Redesigning a minibinder for ribosomal protein uL24

The target is large ribosomal subunit protein uL24 from Nanoarchaeota.

Target sequence: MVLEFKNIKYDNWYKGWKKSKQPRKQRKYLINAPIHIRRKIMCSTLSEEIRKILRIKSFPIRVGDYVRILRGKFRGTEGLVVKVDAKRYRVFVENAKYNSKTGKEIYYPIHHSKLMILKLNLTDKLRIEALIRKVKDRERVDEIIKKFSVGQEDVKKAIDIGRNI

Starting binder: MSKMDEIVKKIEEFLDNGQEEEAFDYLIEQLAELSEEEKEEYKIIVDDLRDALFVREYLYESGLIEDYEELKEVFADELMAVLEDYEEEKQ

The two are predicted to dock like this:
């Protein structure tokens, strides 16, 4: 790399830090990433059945996806993703909540790496196109649309819940 | 006994005695003292322990939990779940 020049700053964030093996620069990539990049970073593992069909391991998480929590307090809990907080890299799931002492429902903030996608919200045509580009096989994606998509009413429910969090 | 097993045992001891603040402080110190080799060897539990710390800070700083005793209980529950996951994975 260029050692004779001063480092160029791009609003405290640089795309090349993703490939750095220096832990400090990898942290800067995550902490300072713009929102559209953070949404790309927030990937969750696809279920075994989906992975076998699509031949990819993970995909960016979205409101309306149906997930299972793999680790922590709510391990084994399944539900719809109701909110994604890209500022703090946290996901909120329909059934991962508790009632506080004041009686308010508090949704537990879950890191996307602890989620497995069981069904995809494929109501957005742009997301379907992104999936096809990554999979490079339209027929495999069509099978997922048929077998592993979340219904429109459940997507609406997830969106409505997320608006009230 | 491995170093991670000693850390886990001490955290359990603090939690059993209701010493959540001591568990929190001890965890931060121990995570900071781990070498890069140790962090890689125990990557899964190290990541889980860091996440428990982040969840505690998230709930407090966002204002979702204002009662300090409730925050301590939620943190202790998450730590215990992390330790249970660790013990299951060792087998």
């Amino acid at each position: 790399m260029v050692l004779e020049f001063k480092n160029i700053k791009y609003d405290n964030w640089y795309k090349g830090w993703k490939k750095s093996k220096q832990p400090r620069k990898q942290r800067k990539y995550l902490i300072n990433a713009p929102i559209h990049i953070r949404r790309k970073i927030m990937c969750s593992t696809l279920s075994e059945e989906i992975r076998k069909i699509l031949r990819i391991k993970s995909f960016p998480i979205r409101v309306g996806d149906y997930v299972r929590i793999l680790r922590g307090k709510f391990r084994g809990t399944e539900g719809l993703v109701v909110k994604v907080d890209a500022k703090r890299y946290r996901v909120f799931v329909e059934n991962a909540k508790y009632n506080s002492k004041t009686g308010k429902e508090i949704y537990y903030p879950i890191h996307h790496s602890k989620l497995m996608i069981l069904k995809l919200n494929l109501t957005d045509k742009l997301r379907i196109e992104a999936l096809i580009r990554k999979v490079k096989d339209r027929e495999r994606v069509d099978e997922i649309i048929k077998k592993f998509s979340v219904g429109q009413e459940d997507v609406k429910k997830a969106i409505d819940i997320g608006r009230n969090i | 006994m491995s170093k991670m097993d000693e850390i886990v045992k001490k955290i359990e001891e603090f939690l059993d005695n209701g010493q959540e603040e001591e568990a929190f402080d001890y965890l931060i110190e121990q995570l900071a003292e781990l070498s890069e080799e140790e962090k890689e060897e125990y990557k899964i539990i190290v990541d889980d322990l860091r996440d428990a710390l982040f969840v505690r800070e998230y709930l407090y700083e966002s204002g979702l939990i204002e009662d300090y005793e409730e925050l301590k209980e939620v943190f202790a529950d998450e730590l215990m779940a992390v330790l249970e996951d660790y013990e299951e994975e060792k087998q």

All structures and outcomes here are computed, not measured.

Is it favourable to change the binder's isoleucine 44 to lysine and valine 55 to tyrosine?

Prediction: No, strongly unfavourable. In the starting binder, Val55 rests against target Tyr108 and Pro109, and Ile44 grazes target Arg71. The variant cannot be placed reliably on the target. Tyrosine may be too bulky, or lysine may be repelled by the arginine.

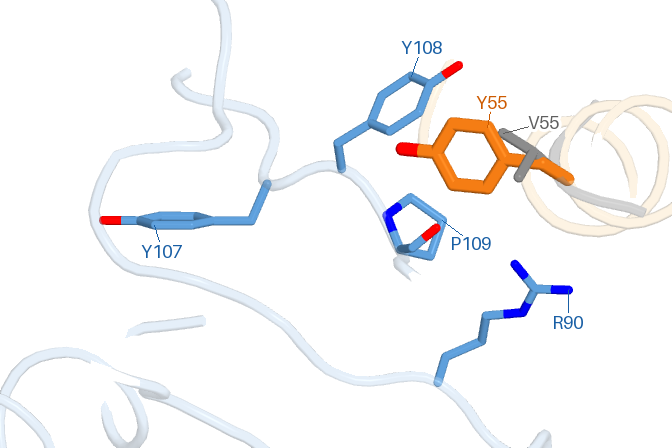
Valine 55 to tyrosine, with the old side chain in gray, the new in orange, and target Arg90, Tyr108 and Pro109 in blue. In every panel, a dashed line is a polar contact in that particular model; the text follows the consensus of the predictions, so the two can differ.

Does changing alanine 32 to isoleucine and valine 74 to isoleucine leave predicted affinity intact?

Prediction: Yes, it is about the same. Binder position 32 has no lasting contact either way, and Ile74 leans on target Tyr98 as valine does. Neighbouring binder residues add packing on that ring, while a salt bridge to target Lys101 disappears. Neither change is kept.

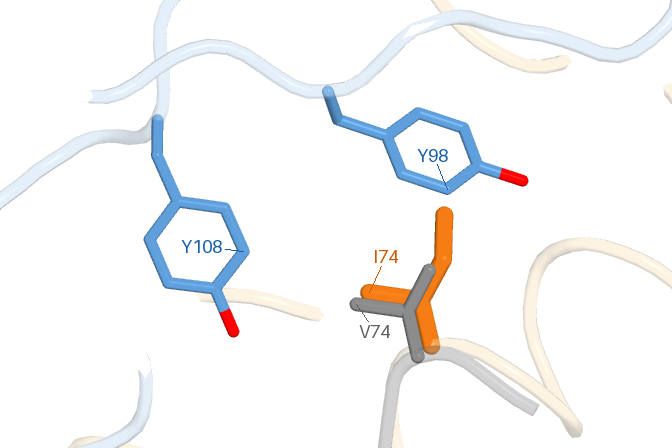
Valine 74 to isoleucine, beside target Tyr98 and Tyr108.

Does changing phenylalanine 54 to isoleucine and glutamate 69 to valine favour binding or disfavour it?

Prediction: It strongly disfavours it. Binder Phe54 lies against target Arg90, while Glu69 only brushes target Lys101. No dependable complex emerges after the changes, perhaps because branched isoleucine cannot replace a flat ring against arginine.

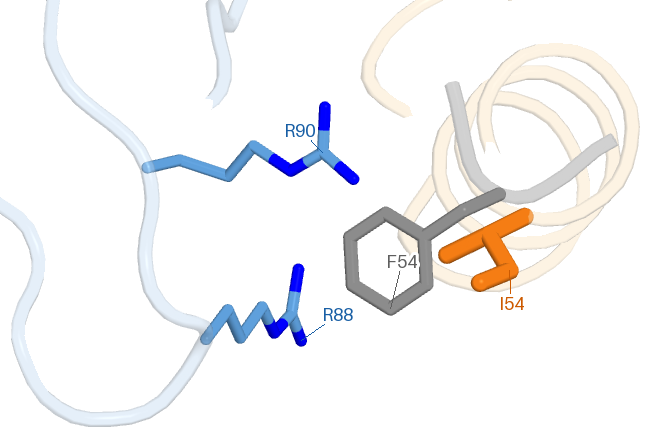
Phenylalanine 54 to isoleucine, near target Arg88 and Arg90.

Does changing glutamate 78 to methionine and glutamate 88 to lysine compromise recognition of the target?

Prediction: Yes, severely. Binder Glu78 hydrogen-bonds to target Tyr108 and the Lys73 backbone, and Glu88 pairs with target Arg75. The variant finds no convincing fit. Removing two acids and setting a positive charge beside an arginine plausibly clashes with this basic surface.

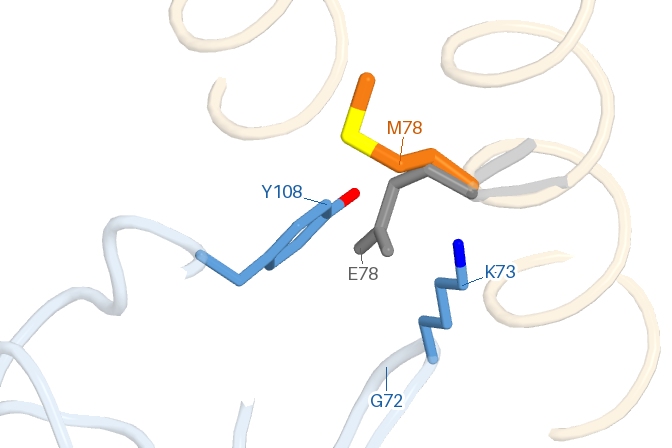
Glutamate 78 to methionine, with target Gly72, Lys73 and Tyr108.

What is the binding outcome of changing lysine 39 to tyrosine and valine 55 to threonine?

Prediction: Improved binding, and this becomes the working design. Binder Thr55 retains valine's contact with target Tyr108, gives up Pro109 and hydrogen-bonds to Arg90. Adding a hydroxyl without adding bulk may suit this partly polar spot. Binder position 39 makes no persistent contact, although its contribution cannot be excluded.

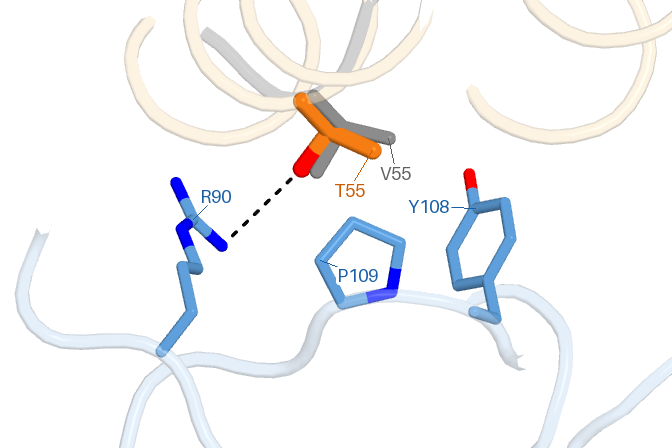
Valine 55 to threonine, among target Arg90, Tyr108 and Pro109.

Can a variant changing leucine 59 to phenylalanine and glutamate 78 to aspartate out-bind the working design?

Prediction: Yes, it can, and both changes carry forward. Binder Leu59 touches target Pro109, whereas the larger Phe59 also reaches Ile106 and Tyr108. The shorter Asp78 loses glutamate's hydrogen bonds, and binder Tyr58 loses one to target Asp85. Broader nonpolar packing, with further gains at binder Phe54, Leu64 and Ile65, may outweigh those losses.

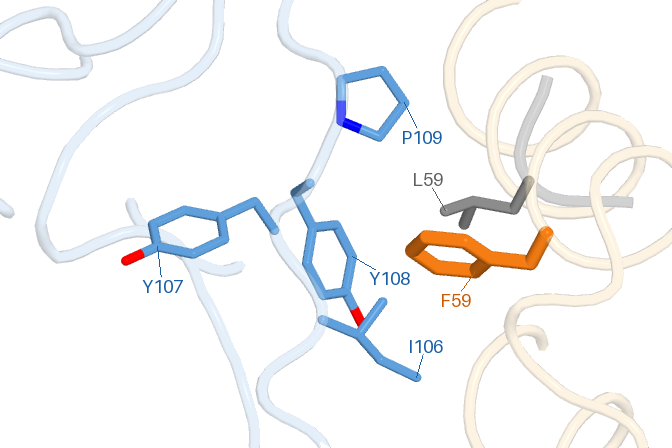
Leucine 59 to phenylalanine, beside target Ile106, Tyr108 and Pro109.

Would changing alanine 81 to asparagine and glutamate 89 to tyrosine be favourable for binding?

Prediction: No, highly unfavourable. Binder Ala81 sits against the target loop at Gly72 and Lys73, and Glu89 forms a salt bridge with target Arg71. The variant's placement is uncertain. Asparagine may crowd the loop, and tyrosine lacks the charge for the bridge.

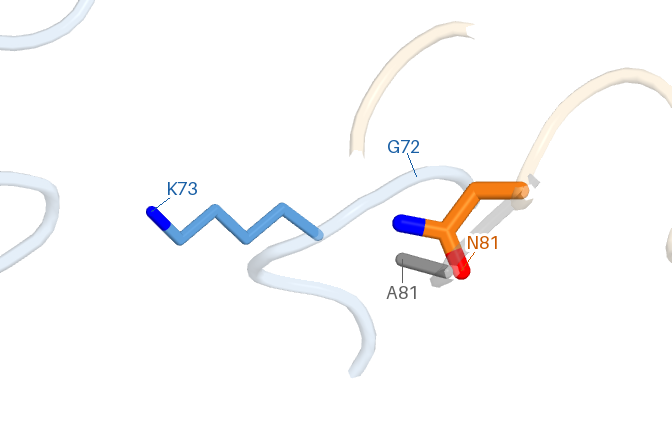
Alanine 81 to asparagine, next to target Gly72 and Lys73.

Does predicted affinity survive changing leucine 64 to isoleucine and valine 74 to alanine?

Prediction: No, it drops sharply. Leu64, in a binder loop, contacts target Ile106, and Val74 contacts target Tyr98. With both replaced, no reliable binding arrangement appears. Alanine may be too short to reach the ring, or isoleucine's branching may unsettle the loop.

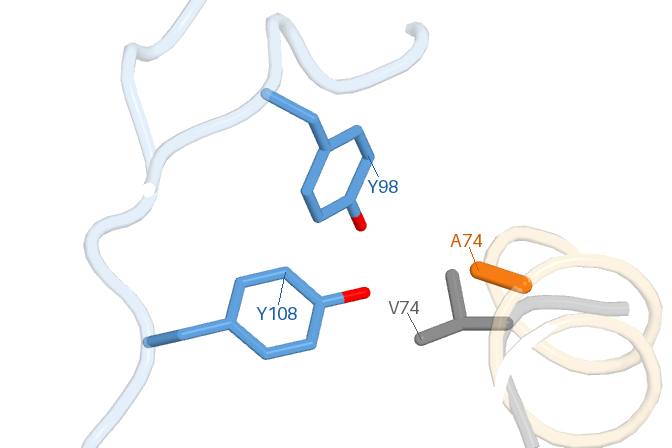
Valine 74 to alanine, with target Tyr98 and Tyr108.

Is binding favoured or disfavoured by changing isoleucine 28 to valine and serine 62 to glutamate?

Prediction: Favoured, and both changes join the working design. Binder Ser62 has no steady partner, but Glu62 forms a salt bridge with target Arg88. Elsewhere, binder Asp67 loses its bridge to target Lys101. The new charge pair is the likelier cause of the gain, since position 28 makes no consistent contact, but this step does not separate the two changes.

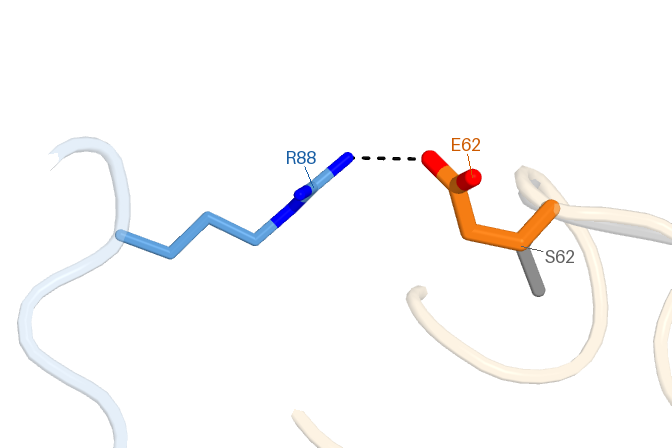
Serine 62 to glutamate, beside target Arg88.

Does recognition suffer on changing tyrosine 58 to tryptophan and glutamate 62 to aspartate?

Prediction: Yes, it is compromised, and the step is discarded. Binder Trp58 keeps tyrosine's contacts with target Arg88, Phe92 and Pro109 and adds Arg90, while Asp62 still pairs with target Arg88. The contacts do not explain the decline.

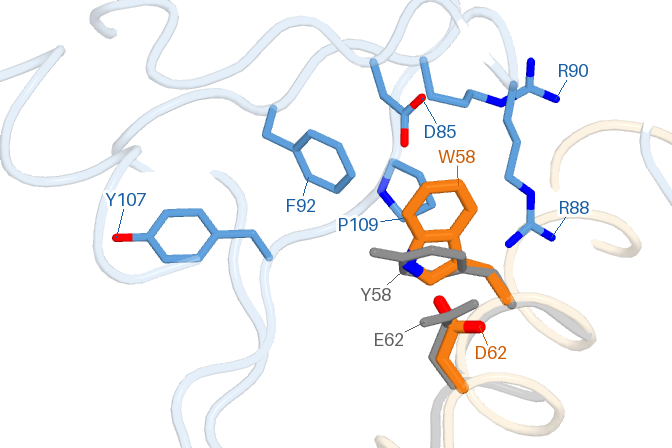
Tyrosine 58 to tryptophan and glutamate 62 to aspartate, with target Arg88, Arg90, Phe92 and Pro109.

What happens to binding on changing phenylalanine 54 to tyrosine and aspartate 77 to glutamine?

Prediction: Essentially unchanged binding, so the working design stands. Binder Tyr54 covers target Arg88, Arg90 and Pro109 just as phenylalanine does, suggesting that the shared ring is what matters. Gln77 hydrogen-bonds to target Lys73, where aspartate by now has no stable contact, with no evident net benefit.

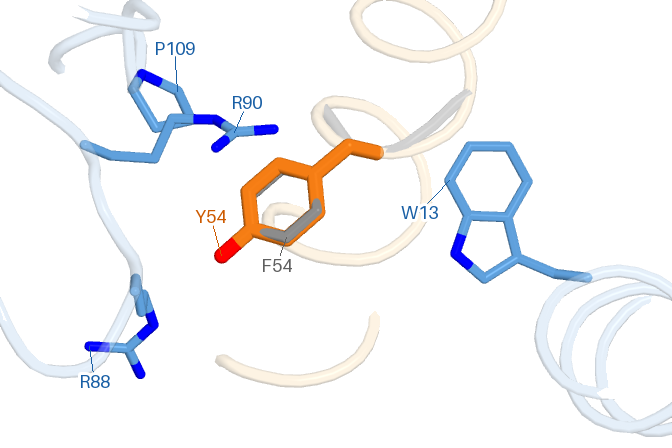
Phenylalanine 54 to tyrosine, near target Trp13, Arg88, Arg90 and Pro109.

Is changing phenylalanine 54 to tryptophan and threonine 55 to isoleucine a favourable step?

Prediction: No, it is very unfavourable. Binder Phe54 and Thr55 together cover target Arg88, Arg90, Tyr108 and Pro109, and the variant has no trustworthy fit. Both replacements are larger, so crowding is a reasonable guess.

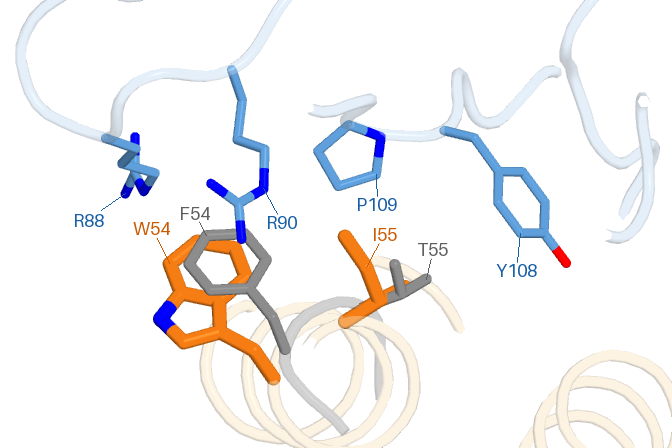
Phenylalanine 54 to tryptophan and threonine 55 to isoleucine, with target Arg88, Arg90, Tyr108 and Pro109.

Is predicted affinity intact after changing arginine 50 to alanine and glutamate 89 to methionine?

Prediction: Yes, roughly intact, though neither change is adopted. Binder position 50 has no regular partner before or after. Met89 gives up the salt bridge to target Arg71, and the binder shifts its seating. That bridge seems dispensable, which casts suspicion on Asn81 in the earlier step that paired it with Tyr89.

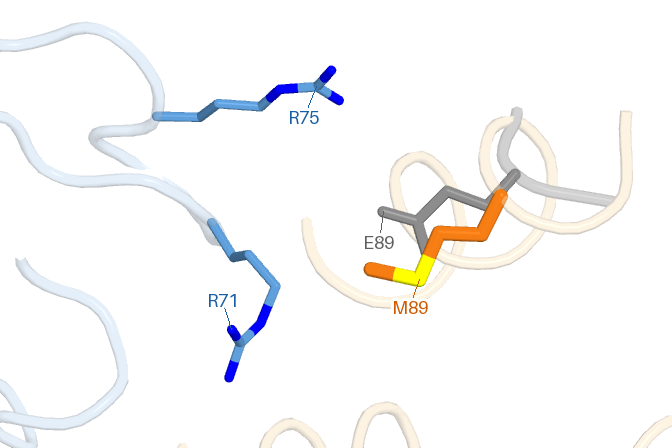
Glutamate 89 to methionine, beside target Arg71 and Arg75.

Does changing phenylalanine 54 to tyrosine and glutamate 61 to aspartate help binding or hinder it?

Prediction: Neither, it seems, and the working design stays. Binder Tyr54 holds on to target Arg90 and Pro109 but not Arg88. Asp61 just skims target Val2, where glutamate has no lasting contact. New contacts elsewhere, with target Phe5 and Arg71, bring no clear advantage.

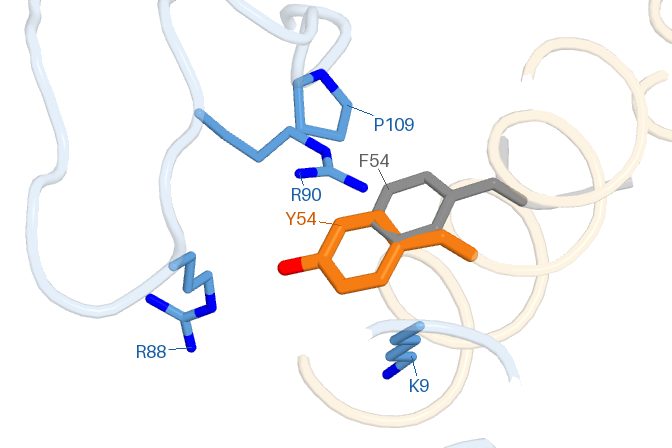
Phenylalanine 54 to tyrosine, with target Lys9, Arg88, Arg90 and Pro109.

Is recognition compromised by changing glutamate 70 to methionine and aspartate 78 to leucine?

Prediction: Yes, it is, and the changes are dropped. Binder Glu70 hydrogen-bonds to target Tyr98 and the Lys101 backbone, and Asp78 in the working design now bonds to target Tyr108. The nonpolar replacements still touch the tyrosines but lose these bonds, and added packing nearby apparently does not compensate.

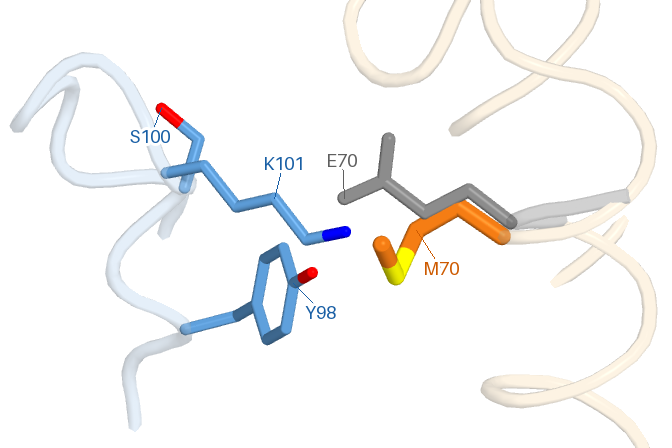
Glutamate 70 to methionine, near target Tyr98, Ser100 and Lys101.

The best design overall changes isoleucine 28 to valine, lysine 39 to tyrosine, valine 55 to threonine, leucine 59 to phenylalanine, serine 62 to glutamate and glutamate 78 to aspartate. It is predicted to bind far better than the starting binder, with a confidently modelled interface.

Final binder: MSKMDEIVKKIEEFLDNGQEEEAFDYLVEQLAELSEEEYEEYKIIVDDLRDALFTREYFYEEGLIEDYEELKEVFADDLMAVLEDYEEEKQ

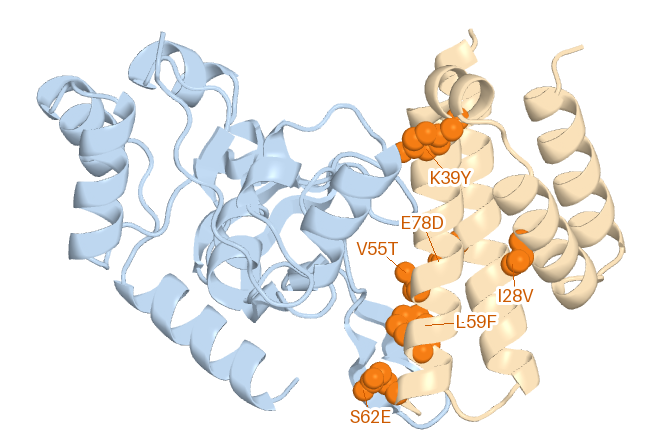
The final complex, with the target in pale blue, the binder in pale orange and the changed side chains as orange spheres.

Against this target, the predictions favour a nonpolar core surrounded by acids. On the binder's third helix, Phe54, Tyr58 and Phe59 gather around target Pro109, with the small Thr55 against target Tyr108. Position 54 accepts phenylalanine or tyrosine. Binder Leu64, Ile65 and Val74 extend the packing over target Ile106 and Tyr98, and isoleucine is tolerated at 74.

Around that core, binder Asp48, Asp51, Glu62, Glu73, Asp85 and Glu88 pair with the target's arginines and lysines, while Glu70 and Asp78 hydrogen-bond to its tyrosines. Binder Glu89 appears replaceable.

Because the changes come in pairs, the cautions are tentative. The predictions argue against extra bulk at binder positions 55 and 81, tryptophan at 54 or 58, isoleucine at 54, alanine at 74, nonpolar residues at 70 and 78, and lysines facing the target's arginines.